Fitting a minibinder to ribosomal protein eS24

A binder for this site on eS24, a small ribosomal subunit protein from Fervidicoccus, faces a mixed chemical problem. Across the site's strands, helices and loops, oily and aromatic side chains lie among charged ones, most of them positive. Covering nonpolar surface generally helps proteins associate, but taking water away from a charge is costly unless a suitable partner replaces it.

Target sequence: MSLNEKQPSQIIDLGDQLSLEIVNDVKNPLIGRREISGYVYHQGKGTPSLGVLRTKVAEKMKVDLGSIYVISLVTEYGIGRSKVLFHIYPNKKAAERFVPKYIIERNKTLQEEMQEAEEKEKKQKEKEQKSEEKKEGQ

Starting minibinder, 71 residues: SPEEQDRLIDRLYEARLLRIMRRFEALFARVAQAPESEQERRFDALFEAYDRRLDRLSRARKRAKKIRAAQ

In silico complex, binder last:
């Protein structure tokens, strides 16, 4: 293979009539981040949400959901595809450290949002229970 | 069109975000080469600066979209 030849594109079936074409897959050795750019094809379905796309790519690439984030998704209007950039970190801690909070928020899945709502309710109940237990324990 | 202006704003601020990430990545790499006794403090300070820069970017992006919507 010639040293000057462009790496061939890879197309991955994401299911649900979505596919991912990987154009660049570059590893940043300083922080261990993979930087993947390419296109998402979504003819007939409209642009997928960031959370749905993030989940499907995480499943196909066998990475932890907490370690992968969609940094950019820009739809090319009229041709049923979107330009995409993913960052994949070595672990959740690294991702939370480097990925901006507003990007994390935009990437949240419905399940993550529901889990946060459930945790808020659980913490409120624990606060009320703790108050009651404090009275009884004295 | 309003839709084209929205896409241009998004592309501009995505490019600015990536520039900021690259710049801070280089700074994080320098701290990683410092003596271990100083690394935690330097990383904390650098992440605070990173967060502040990204907050400014986020607010500027919102303002740009608000100005576009008023036109």

The binder meets the target with its first and second helices. Each mutant is made from the best design so far and compared with it, and a mutation is carried forward only if it improves on that design. All structures here are computer predictions, and every outcome is calculated at the modelled interface rather than measured.

1. Tyr50Ala, in the binder's second helix, is strongly disfavored by the calculation. The tyrosine lies against the target's Phe98 and also hydrogen-bonds to that residue's backbone. Alanine has neither a ring nor a hydroxyl, and the mutant cannot be placed on the target with confidence. Both features probably matter, though removing them together does not tell us which matters more.

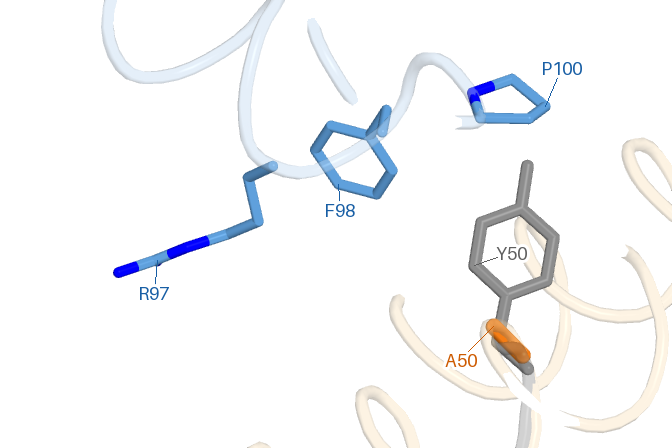
Tyr50Ala, overlaid on the earlier design's pose near target Arg97, Phe98 and Pro100, with the old side chain gray, the new one orange and target residues blue. These views use one predicted model apiece and draw its polar contacts as dashes; the text counts only contacts that most of the models share.

2. Glu14Asp, in the first helix, outperforms the starting design in silico. Glutamate touches the target's Ser72 and hydrogen-bonds to it, whereas aspartate forms a salt bridge with the target's Arg106. The charge is the same, but a side chain shorter by one methylene group apparently presents it to a more suitable partner. Asp14 is carried forward.

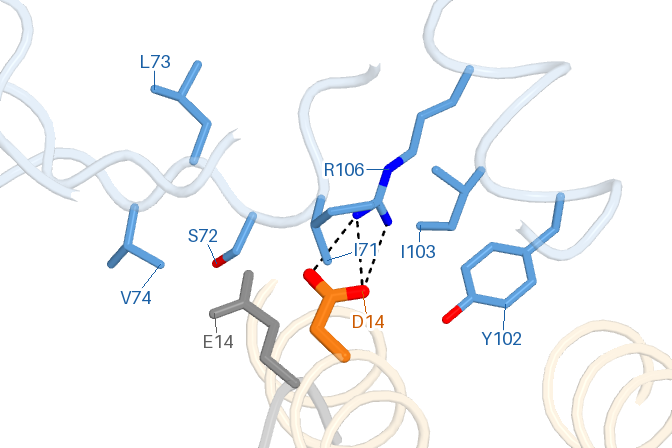
Glu14Asp, with target residues including Ser72, Tyr102 and Arg106.

3. The calculation disfavors Arg22Val, in the first helix. Arginine has mixed surroundings here, making a salt bridge with the target's Glu35 while sitting near the positive charge of the target's Arg33. Valine keeps no lasting contact with the target, so attraction and repulsion go together. The lost bridge may contribute, as may valine's branching next to the backbone, which suits helices poorly.

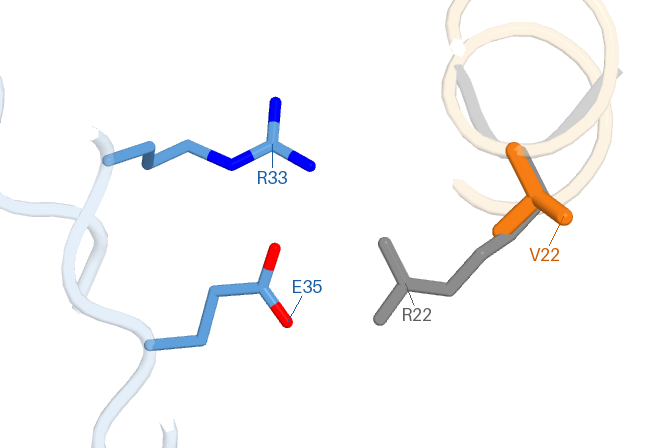
Arg22Val beside target Arg33 and Glu35.

4. With Phe28Leu in the first helix, the design underperforms in silico. Phenylalanine rests against the target's Leu30 and Phe98, while the smaller leucine only grazes Leu30 and Ile31. The salt bridge from binder Arg22 to target Glu35 also disappears. Leucine is hydrophobic too, but it seems to lack the reach to span this patch.

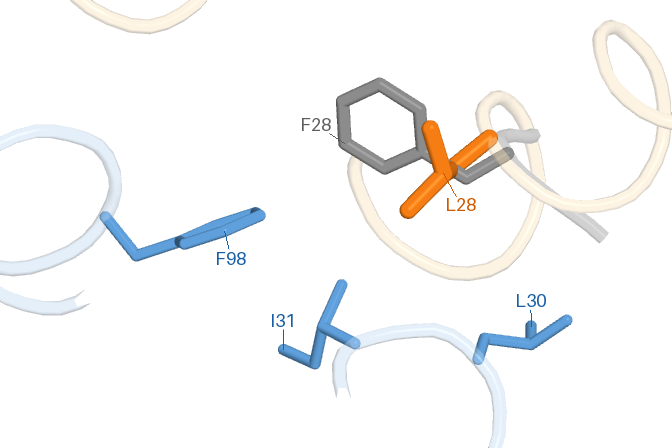
Phe28Leu among target Leu30, Ile31 and Phe98.

5. Phe47Val, in the second helix, underperforms by a wide margin in silico. The phenyl ring covers the target's Arg97 and Phe98, but valine reaches only Arg97. Elsewhere, binder Glu25 gains contact with target Asn28, and binder Arg22 loses both its bridge to Glu35 and its proximity to Arg33. Losing the aromatic contact with Phe98 is a likely cause, perhaps compounded by these shifts along the first helix.

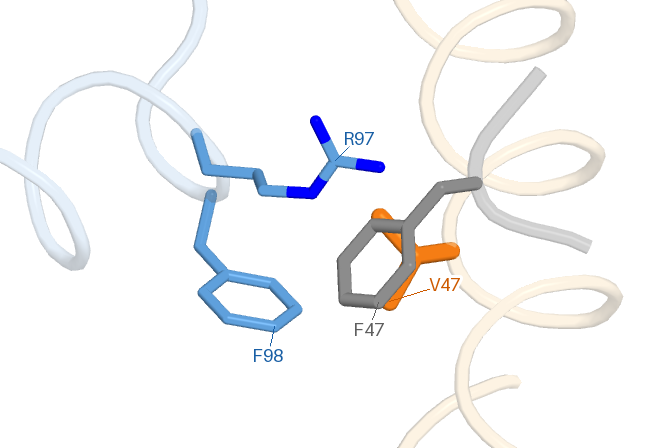
Phe47Val next to target Arg97 and Phe98.

6. Leu18Tyr, in the first helix, is heavily disfavored by the calculation. Leucine nestles against Ile71 and Leu85 on the target's strands. Tyrosine keeps only Leu85, and a new contact between binder Ser58 and target Tyr102 does not rescue the mutant. A flat ring with a polar tip probably fits this aliphatic surface less well than leucine's branched end.

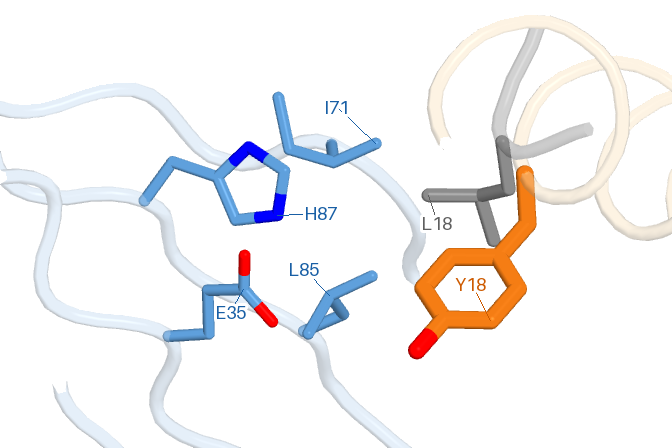
Leu18Tyr with target Glu35, Ile71, Leu85 and His87.

7. A smaller side chain at the same position, Leu18Ala, greatly underperforms in silico. Leucine's contacts with the target's Ile71 and Leu85 give way to a prediction with no reliable binding arrangement. Alanine is nonpolar, but its methyl group is presumably too short to fill the space between helix and strands.

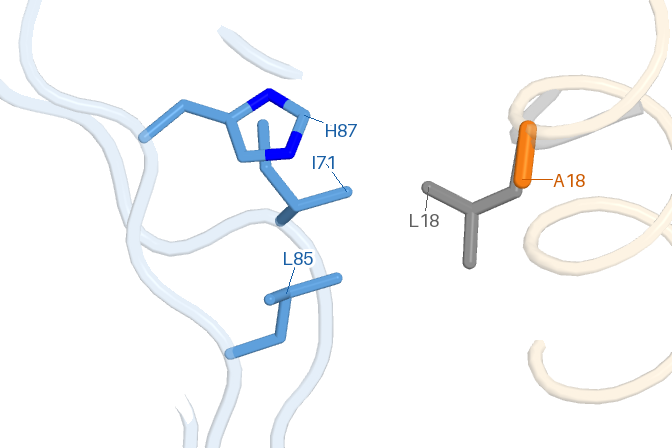
Leu18Ala facing target Ile71, Leu85 and His87.

8. Arg22His performs about the same in silico as the best design so far, so arginine stays. Like valine, histidine gives up the bridge to the target's Glu35, avoids the like-charge approach to Arg33 and makes no persistent target contact. The contacts therefore do not explain why the two mutants differ. The result does suggest that this salt bridge, offset by nearby repulsion, is worth little overall.

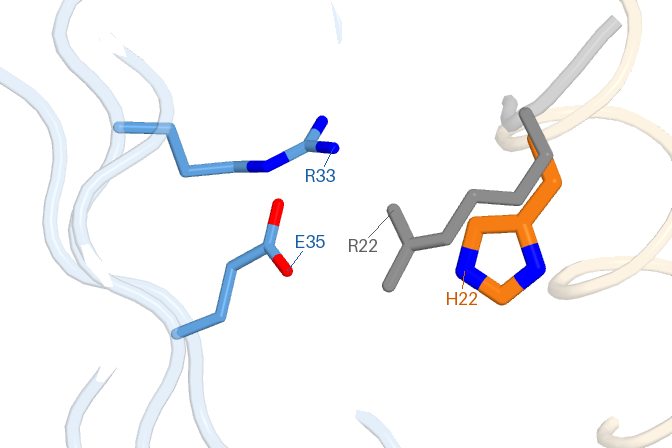
Arg22His alongside target Arg33 and Glu35.

9. Asp14Asn is disfavored by the calculation. The salt bridge with the target's Arg106 is replaced by a hydrogen bond to Ser72, the partner of the original glutamate. Asparagine is nearly the same size as aspartate but neutral, which makes this a useful test of charge. Taken together, the variants at position 14 suggest that it needs both a negative charge and the reach of aspartate.

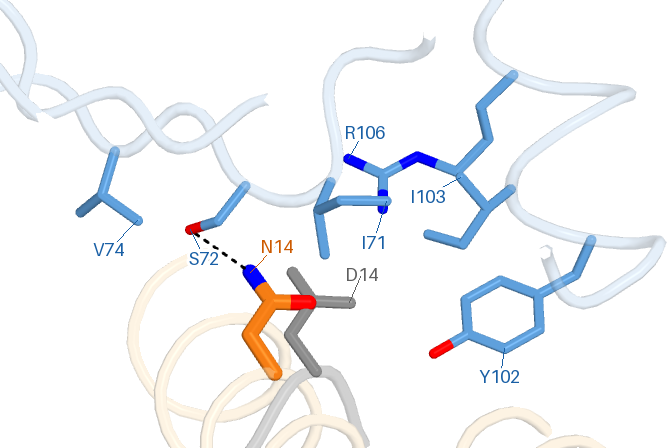
Asp14Asn, with target residues including Ser72, Tyr102 and Arg106.

10. The calculation strongly disfavors Leu18Lys. Where leucine meets the target's Ile71 and Leu85, lysine introduces a charge, and the binder's placement becomes uncertain. Burying an ammonium group against hydrocarbon is likely to be costly. With tyrosine and alanine also faring badly, position 18 appears selective for size, shape and nonpolar character.

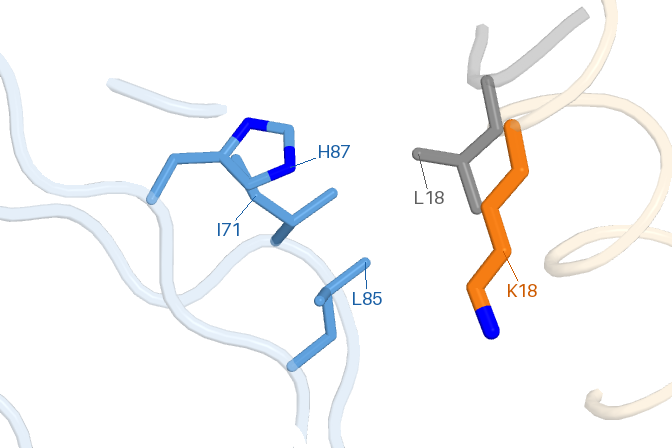
Leu18Lys near target Ile71, Leu85 and His87.

11. Met21Thr, in the first helix, underperforms severely in silico. Methionine extends to the target's His87, while the threonine mutant yields no trustworthy model of the complex. Threonine is short, polar and branched near the backbone, so it probably cannot reproduce the contact made by a long, flexible, nonpolar chain.

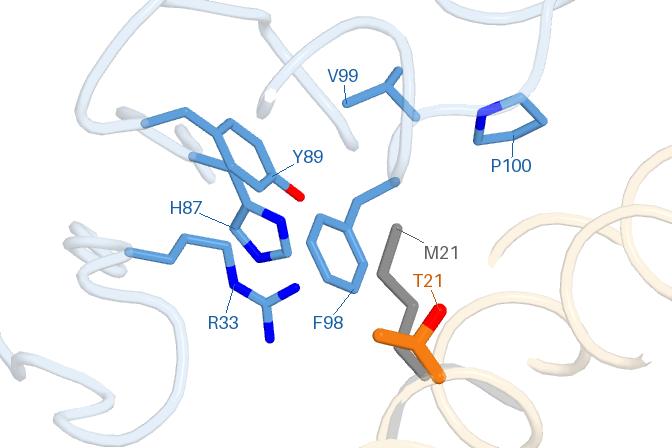
Met21Thr, overlaid on the earlier design's pose, with target residues including Arg33, His87 and Phe98.

12. Glu25Lys, a charge reversal in the first helix, is sharply disfavored by the calculation. Glutamate hydrogen-bonds to the target's Asn28 and forms a salt bridge with Arg33, although it also lies near the negative Glu35. Lysine might in principle pair with Glu35, yet the prediction finds no convincing placement for the mutant. Turning an attraction to Arg33 into a repulsion is a plausible reason.

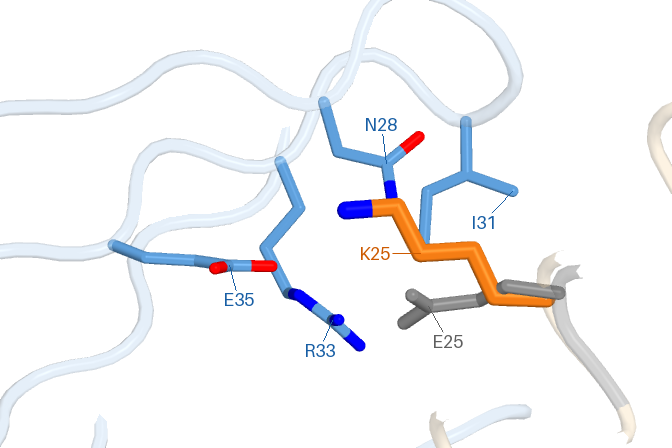
Glu25Lys, overlaid on the earlier design's pose, with target Asn28, Ile31, Arg33 and Glu35.

13. In silico, Met21Tyr markedly underperforms the best design so far. Methionine's contact with the target's His87 has no dependable counterpart, because the mutant's position on the target is unresolved. Since both small threonine and bulky tyrosine fare very poorly, the site seems to call for a slender side chain that can bend to fit.

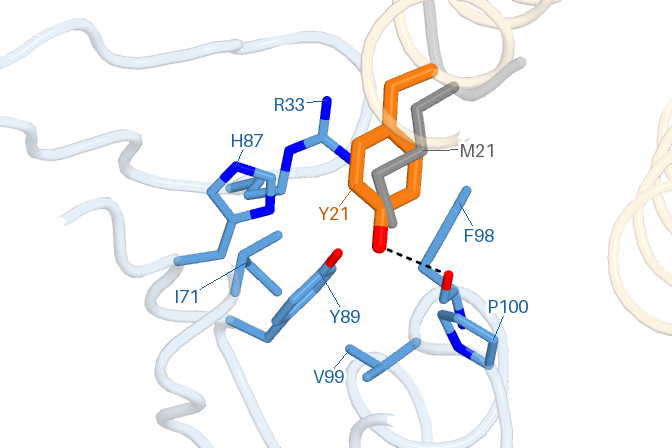
Met21Tyr amid target residues including Arg33, His87, Tyr89 and Phe98.

14. Leu17Phe, in the first helix, is strongly favored by the calculation. Leucine touches the target's Pro100 and Ile103, and phenylalanine keeps both while also reaching Ile71. Binder Asp14 gains hydrogen bonds to target Tyr102, including one involving the backbone, and binder Met21 now leans on target Arg33. The larger ring appears to fill spare hydrophobic space and may help seat its neighbors. Phe17 joins Asp14 in the best design so far.

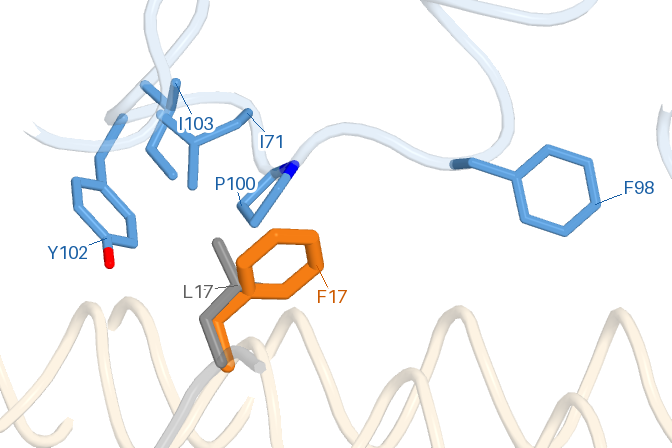
Leu17Phe, with target residues including Ile71, Pro100 and Ile103.

15. The Phe47Asp mutant greatly underperforms in silico. Aspartate makes a salt bridge with the target's Arg97, but the ring's packing against Arg97 and Phe98 is gone, and binder Glu25 loses contact with target Ile31. As with valine, Phe98 is no longer reached from this position. A new charge pair apparently cannot repay the loss of that nonpolar contact.

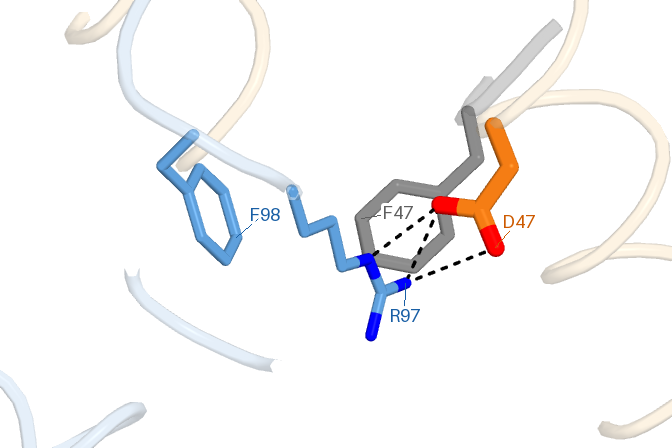
Phe47Asp beside target Arg97 and Phe98.

16. Arg61Tyr, in the second helix, outperforms the best design so far in silico and is kept. Arginine lies against the target's Tyr102 but brings its positive charge close to Arg106. Tyrosine preserves the Tyr102 contact without that repulsion. In addition, binder Arg7 gains a hydrogen bond to target Tyr77, and binder Asp14 and Leu57 settle against target Ser72 and Tyr102, respectively. Charge relief and the added contacts may both contribute.

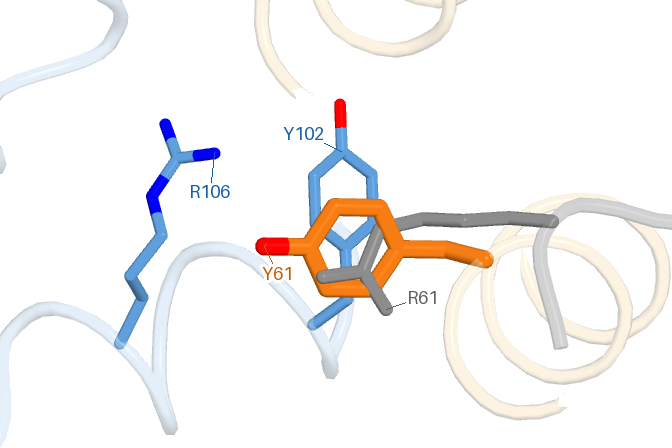
Arg61Tyr next to target Tyr102 and Arg106.

The best design overall carries Glu14Asp, Leu17Phe and Arg61Tyr. It far outperforms the starting design in silico, and its interface is predicted with confidence.

Final sequence: SPEEQDRLIDRLYDARFLRIMRRFEALFARVAQAPESEQERRFDALFEAYDRRLDRLSRAYKRAKKIRAAQ

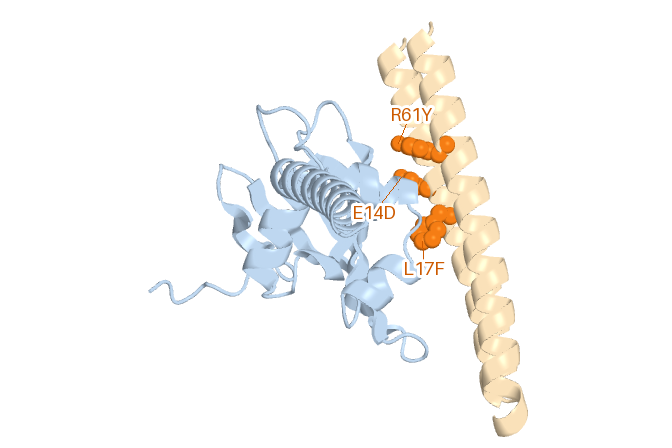
The whole final complex, with the target pale blue, the binder pale orange and the side chains changed by Glu14Asp, Leu17Phe and Arg61Tyr as orange spheres.

Against this target, the predictions favor a closely fitted nonpolar core. On the binder's first helix, that means an aromatic ring at 17 for the target's Ile71, Pro100 and Ile103, leucine at 18 for Leu85, and flexible methionine at 21 for His87 and Arg33. On the second helix, Phe47 and Tyr50 supply rings against the target's Phe98, with the tyrosine also hydrogen-bonding to its backbone. Phenylalanine is preferred to leucine at binder position 28, although it is not among the final model's contacts.

Around that core, the predictions favor side chains that suit the target's arginines: aspartate at 14 to pair with Arg106, glutamate at 25 to pair with Arg33, and neutral tyrosine at 61 to lie against Tyr102 without repelling Arg106. Binder position 22 accepts arginine or histidine about equally, but valine less well. The calculations argue against shrinking the core side chains, putting tyrosine at 18 or 21, placing a positive charge at 25, and exchanging the nonpolar residues at 18 or 47 for charged ones, even where a salt bridge can form.